Scientist: The target is a bacterial N-acetyltransferase: MSVDVEKILRTVDTPLPSFPPKVITLAGGEPMVVRQIDRDEIPDLLPHVEALIHHERDFYDVVSARVYSELLAHYRNRYQDQYVLVAQIDGHLSAIVNGRWVNPDQGMSLHTLGLRRGLRVGAHAFASKMEYHFDFLKQKEVLIVAESPIGFRRWMIEYKLEKRFQIPHELGGCPSWSLTKELFDAARGSLIVGSRPVPADLLKKAEAGILEPTDPPKPPADFLAATRSQYDSTGKSRIAEKR

The starting binder is: SLSEEILDLLETDDIARRIVKIMKRRARRSDDPEAVARFFARQFLLAFIDSDDEDEISPAADILAEYILNN

Computed backbone of the complex, before any changes:
Amino acid sequence: MSVDVEKILRTVDTPLPSFPPKVITLAGGEPMVVRQIDRDEIPDLLPHVEALIHHERDFYDVVSARVYSELLAHYRNRYQDQYVLVAQIDGHLSAIVNGRWVNPDQGMSLHTLGLRRGLRVGAHAFASKMEYHFDFLKQKEVLIVAESPIGFRRWMIEYKLEKRFQIPHELGGCPSWSLTKELFDAARGSLIVGSRPVPADLLKKAEAGILEPTDPPKPPADFLAATRSQYDSTGKSRIAEKR
Amino acid sequence: SLSEEILDLLETDDIARRIVKIMKRRARRSDDPEAVARFFARQFLLAFIDSDDEDEISPAADILAEYILNN
Repeated sequence: MSVDVEKILRTVDTPLPSFPPKVITLAGGEPMVVRQIDRDEIPDLLPHVEALIHHERDFYDVVSARVYSELLAHYRNRYQDQYVLVAQIDGHLSAIVNGRWVNPDQGMSLHTLGLRRGLRVGAHAFASKMEYHFDFLKQKEVLIVAESPIGFRRWMIEYKLEKRFQIPHELGGCPSWSLTKELFDAARGSLIVGSRPVPADLLKKAEAGILEPTDPPKPPADFLAATRSQYDSTGKSRIAEKR
Repeated sequence: SLSEEILDLLETDDIARRIVKIMKRRARRSDDPEAVARFFARQFLLAFIDSDDEDEISPAADILAEYILNN
């Protein structure tokens, strides 16, 4: 069944509740803050996404190309129902996750981009956006697509996702998978972790700024030189150029 | 025209050009290349092109999707 791209990418004004920040204690003991960011913070994310566009390993280039476009459209206020959450360890960007509300009953998960290896950062970031969909947006189902054969498929197994061929996902090219409220509730006790409120000092540090990732996947050296020149010559990425 | 803006963007913006190249590869390797190309073309225009006119955006997205599919 073909996807109606215009209906999926177009949405009407939908006031979304905020995601309350939470803190997750990682396996090494370090606290990770997960919070929703404002649109004006998107420019702080884009250079780190762009760096991965040249990195073919584990489909980072494909995921990063999509995330770059999704974030830029969000910054330019072209999506009315997108949310963006970030995970920060000691202020350092560790994951970016995004999705869309779509309608009262069904949300869409777009991407989970890990920027810190290990410690289940990607899994915790994914769990946080599922919590947002079910506990704060009060939806009944989230549609999920797997473009990467590694981490994303592992969440599908952990949550026991079901295929939903009849409902298109806006990313296309892959089967849609469904996380229902029933499956989410079954997973809650083991997979939905963290606590609220975030201690004030941790939240203040996270909100003070998004620091560069500490151990990101590395692009080729020649890309880093070329990218630095492009940013230096224009001052900011393309998002600063209004047309 | 919007088609001219897309071509100009692909000639002048290294990141936009790289993203389109990656999506050509993704579509070519997909079981459903048309779905990949059509979804991405719409998203790309919303991200990179300033038009607010849905009547301009939809035809331009079809052109970009054909560009992605035909190379």

All structures and binding outcomes here are computed rather than measured.

The first design is R18Y. In binder helix 2, R18 rests against target I53 and H54 and hydrogen-bonds to H54. How does the mutation alter recognition?

Colleague: Predicted recognition worsens. Tyrosine keeps the packing but loses the hydrogen bond, and binder D13 loses its salt bridge to target R238. The ring may suit this spot less than flexible arginine. The start remains the incumbent.

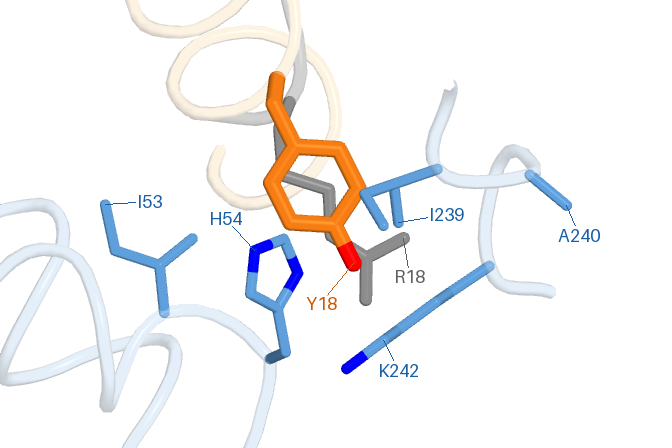
R18Y near target I53 and H54, with the old side chain gray, the new one orange and target residues blue. These views use one predicted model apiece and draw its polar contacts as dashes; the text goes by what most predictions agree on, which may be fewer bonds.

Scientist: Do I22Q and M23I help it stick? In helix 2, I22 touches target I53, D61, V62 and A65, and M23 touches V62 and R66.

Colleague: No, predicted binding is far worse, and no reliable bound arrangement emerges. Polar glutamine may suit this largely hydrophobic patch poorly, but either mutation could be responsible.

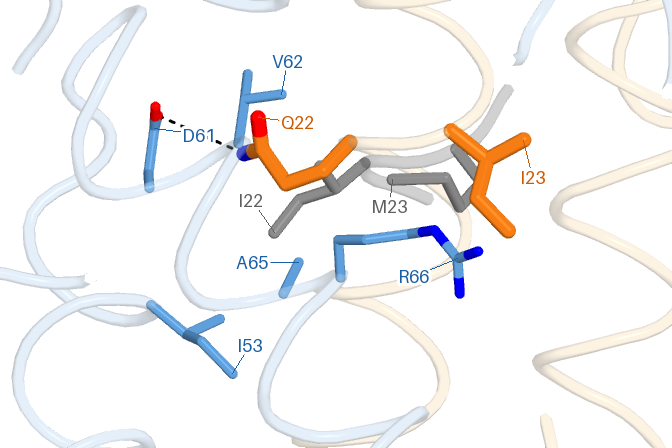
I22Q and M23I with target I53, D61, V62, A65 and R66.

Scientist: Describe how I15A with R25N compares with the incumbent. In helix 2, I15 contacts target E50 and Y68, while R25 forms salt bridges with E56 and D61.

Colleague: It is predicted to bind far more weakly. Alanine reaches E50 but not Y68, and asparagine has no stable partner. Lost packing and lost charge pairing could both contribute.

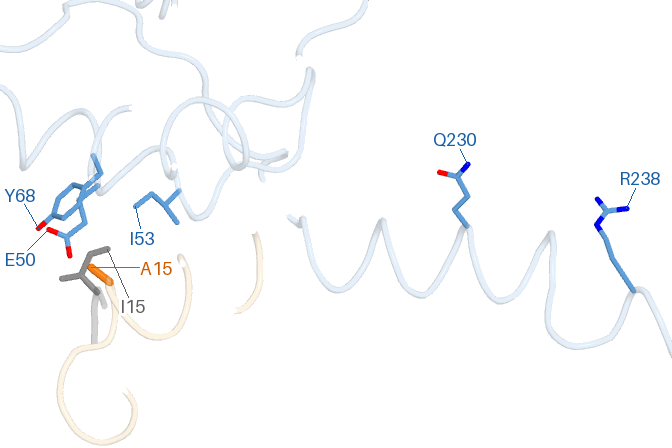
I15A with target E50, I53 and Y68.

Scientist: How does R25I alone, replacing that same arginine, alter recognition?

Colleague: Modelled recognition worsens. Isoleucine makes no lasting target contact, suggesting that this acidic patch favors a positive partner.

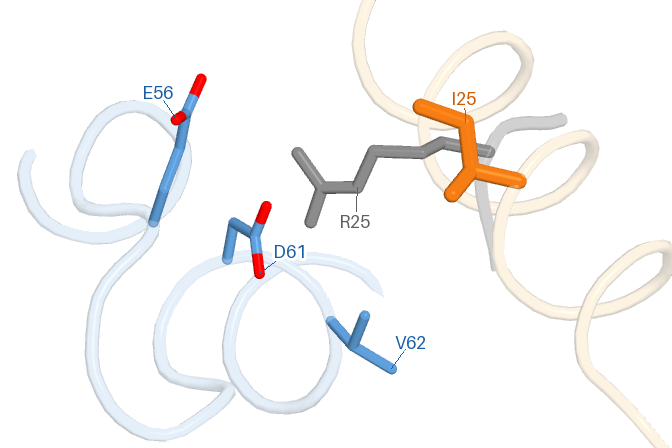
R25I with target E56, D61 and V62.

Scientist: Does I15V, at the position touching target E50 and Y68, improve binding?

Colleague: Yes, predicted binding improves, making this the incumbent. Valine retains both contacts, and binder E54 gains one with target L9. Perhaps valine fits more comfortably while still reaching Y68, unlike alanine. The D13 salt bridge disappears here too, so it seems dispensable.

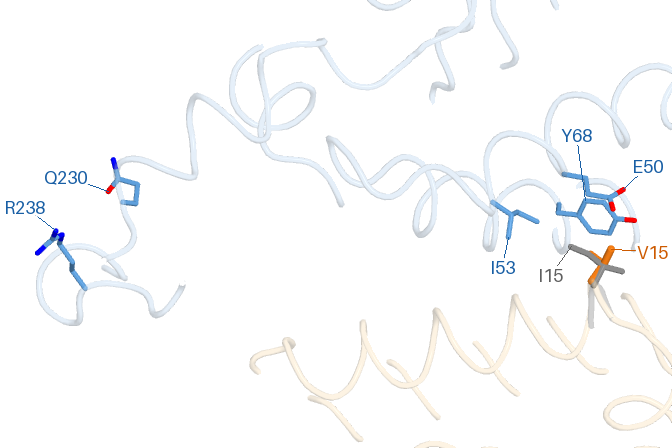
I15V with target E50, I53 and Y68.

Scientist: How does R25H with R38I compare? R25 now pairs with target D61, and R38, in helix 3, with target E6.

Colleague: It is expected to bind more weakly. Neither replacement holds a steady contact. Histidine is mostly uncharged and isoleucine is nonpolar, so the lost salt bridges are plausible causes, though their effects can't be separated.

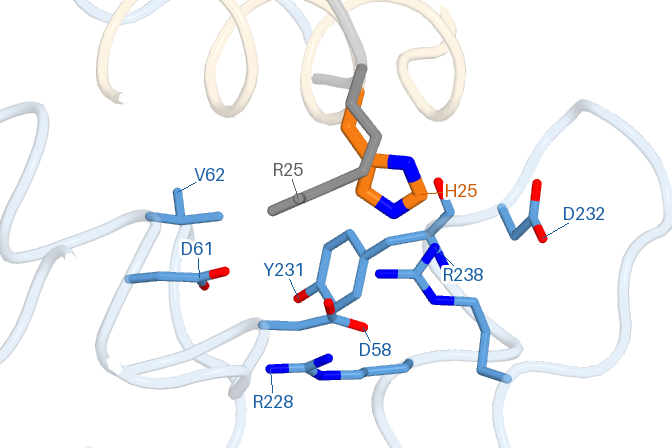
R25H with target D58, D61 and V62.

Scientist: What do I19K and F39L do to recognition? I19, in helix 2, lies against target I53, A65 and Y68. F39, in helix 3, meets E170 and L171.

Colleague: Predicted recognition worsens greatly. The binder shifts, and its I22 loses much of its packing. Lysine hydrogen-bonds to target S69 but sits near the like charge of R66, while leucine touches V5, L9 and E170. Putting charge into a hydrophobic patch is a likely cause, though it isn't isolated.

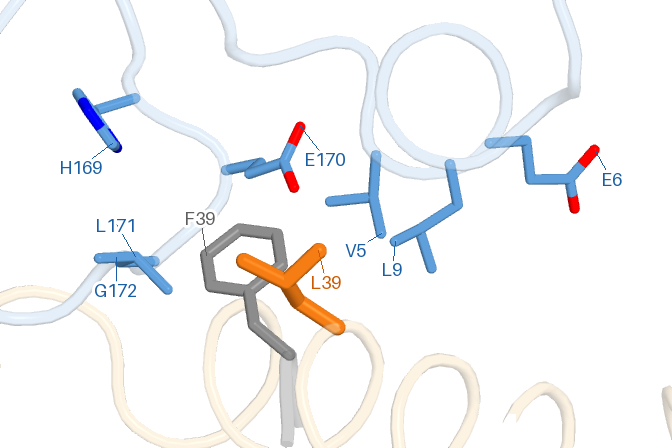
F39L with target V5, L9, E170 and L171.

Scientist: Do F39S and I49L make it stick better? F39 touches target E170 and L171, and I49, in the loop after helix 3, hydrogen-bonds through its backbone to target R78.

Colleague: Yes, computed binding improves, and both mutations enter the incumbent. Serine hydrogen-bonds to target R66 and the L171 backbone, and the leucine's backbone bonds to both R76 and R78. Binder Q43 also gains a bond to R66. This richer polar network may explain the gain, but neither mutation earns sole credit.

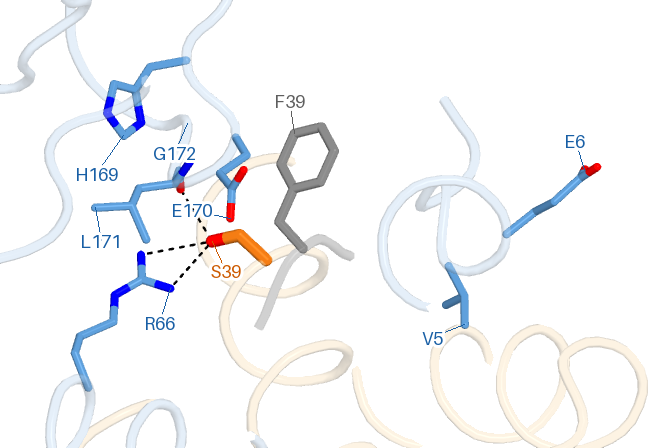
F39S with target R66, E170, L171 and G172.

Scientist: How does D31G compare? D31 sits in the loop before helix 3, without a steady target contact.

Colleague: Predicted binding is about the same. Glycine also has no partner, which probably explains the tolerance. The incumbent stays.

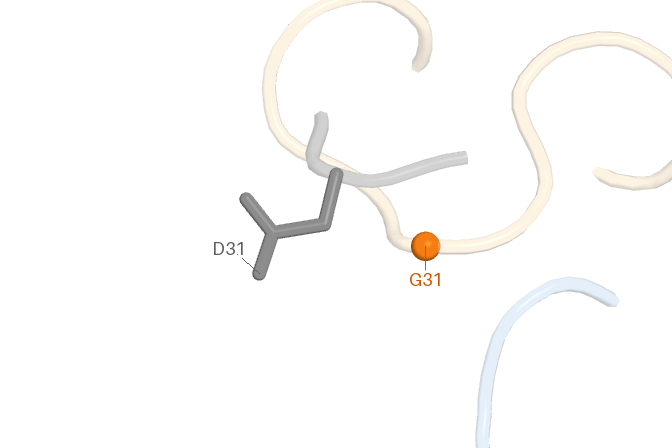
D31G, with no target residue close enough to be drawn.

Scientist: How does D52P alter recognition? This loop aspartate rests against target R78.

Colleague: Modelled recognition is essentially unchanged, so D52 stays. Proline touches R78 too, suggesting that the negative charge isn't needed.

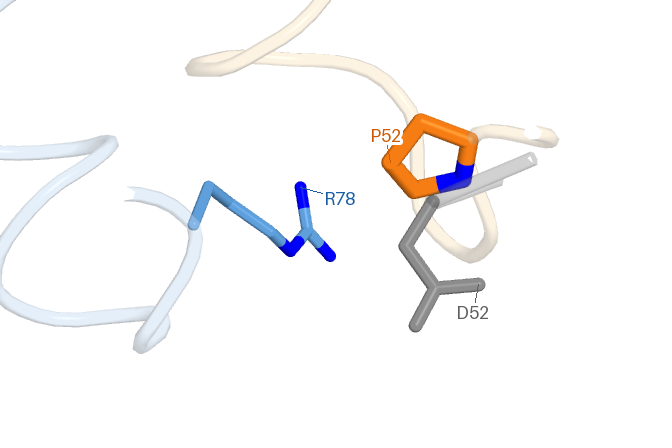
D52P with target R78.

Scientist: Do I19L, I22L, V36T and F48L together improve binding? The isoleucines cover the target patch around I53 and A65. In helix 3, V36 grazes target R66 and L171 to G173, while F48 lies against Y68 and L72.

Colleague: No, predicted binding is far worse. Of the old contacts, L19 keeps only A65, L22 loses V62, and L48 merely brushes L72 and R76. T36 stays marginal. Leucine is hydrophobic too, so shape probably matters, although no single mutation can be blamed.

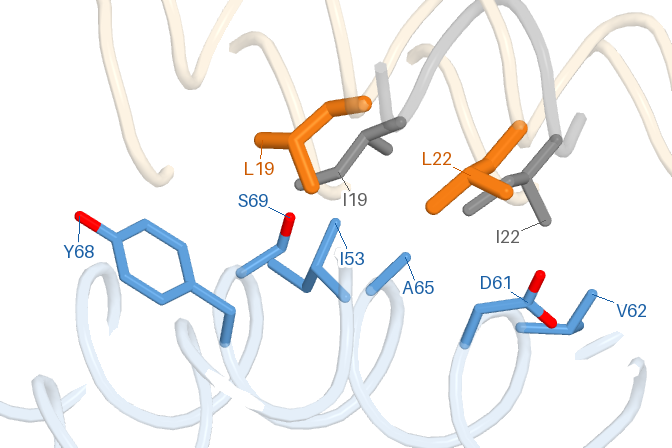
I22L and I19L with target I53, V62, A65 and Y68.

Scientist: Describe the design with K21Q, M23F, R26N and A35S. In helix 2, K21 and M23 currently lack steady contacts, while R26 touches target V62 and pairs with E147. A35, in helix 3, touches target G172.

Colleague: It is predicted to bind more tightly and becomes the incumbent. F23 packs against target A65 and R66, and S35 hydrogen-bonds to the G173 backbone. N26 keeps V62 but gives up the salt bridge, and Q21 has no partner. The added packing and hydrogen bond may outweigh that loss, but credit belongs to the group.

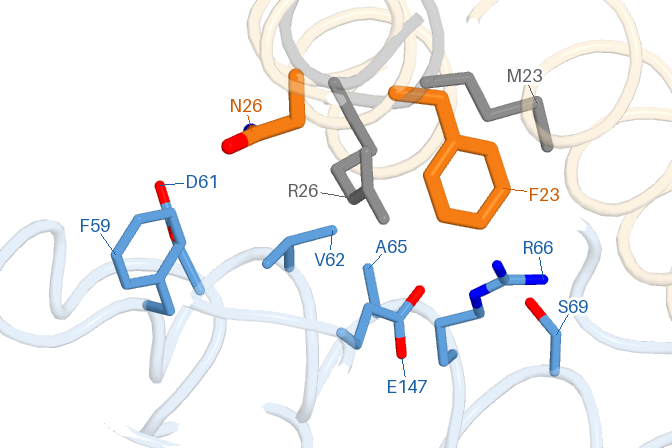
R26N and M23F with target V62, A65, R66 and E147.

Scientist: What does R29Y do to recognition? R29, in helix 2, leans on target F59.

Colleague: Predicted recognition hardly changes, so R29 stays. Tyrosine makes no stable contact, suggesting that touching F59 contributes little.

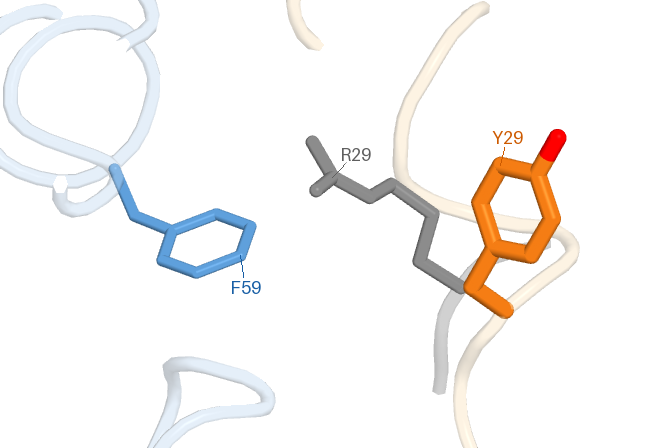
R29Y with target F59.

Scientist: Does R25K, replacing the arginine paired with target D61, help it stick?

Colleague: No, expected binding stays roughly level, and the incumbent stands. Lysine preserves the salt bridge, unlike the earlier replacements, which suggests that charge is what counts. Binder R18 also loses its hydrogen bond to target H54, so that bond alone may not explain the R18Y result.

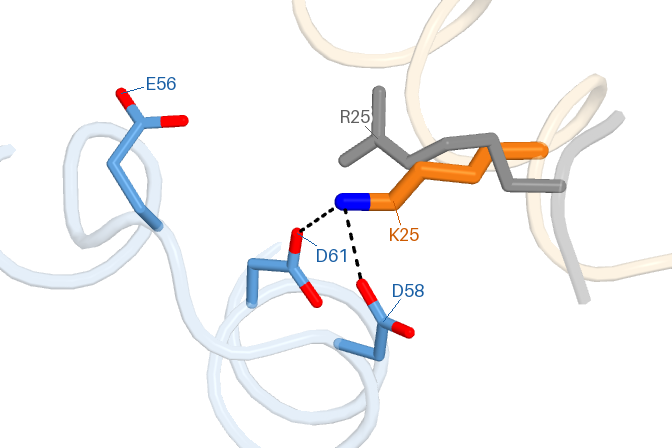
R25K with target E56, D58 and D61.

Scientist: How does F40W compare? F40, in helix 3, contacts target V62 and R66.

Colleague: It is predicted to bind more weakly. Tryptophan keeps R66 but loses V62, and binder V36 loses target G172. The larger ring may disturb the local fit.

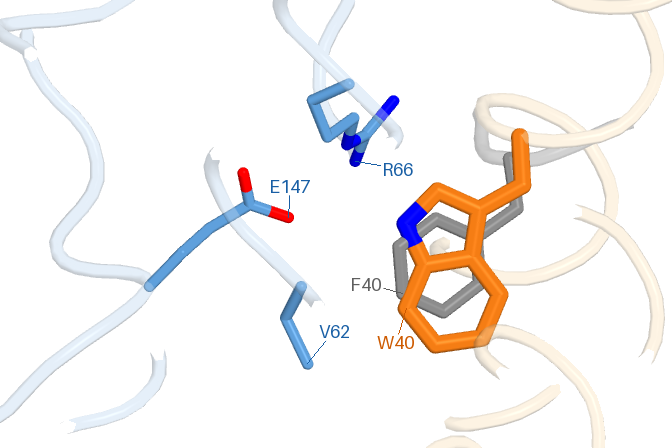
F40W with target V62, R66 and E147.

Scientist: Which design is best overall?

Colleague: The one carrying I15V, K21Q, M23F, R26N, A35S, F39S and I49L. Its modelled interface is confident, and it is predicted to bind far better than the start: SLSEEILDLLETDDVARRIVQIFKRNARRSDDPESVARSFARQFLLAFLDSDDEDEISPAADILAEYILNN

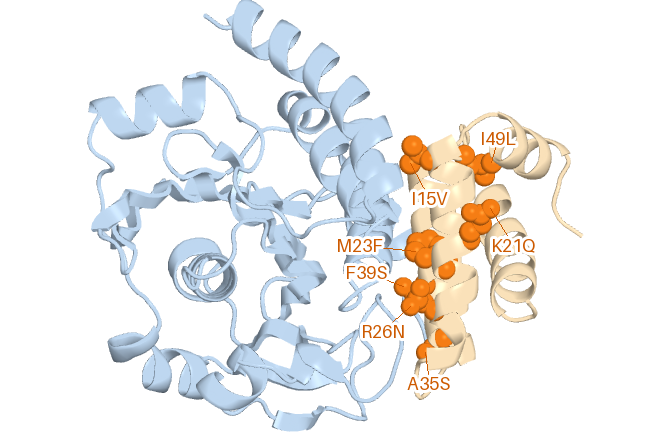
The final complex, with the target pale blue, the binder pale orange and side chains that differ from the start as orange spheres.

Scientist: What does this target want from a binder?

Colleague: The predictions favor closely fitted hydrophobic side chains, with binder V15, I19, I22, F23, F40 and F48 covering target I53, V62, A65, Y68 and L72. Beside that patch, they prefer arginine over tyrosine at binder position 18, and arginine or lysine at 25, facing target D61.

They also favor designs with serines at binder positions 35 and 39, bonding to the target's L171 to G173 backbone, and with the binder's backbone from 46 to 51 bonding to target R76 and R78. Binder positions 29, 31 and 52 tolerate the changes tried.

The predictions argue against uncharged residues at 25 and tryptophan at 40. Alanine at 15, polar residues at 19 or 22, and leucines at 19, 22 and 48 also look risky, though those appear only alongside other mutations.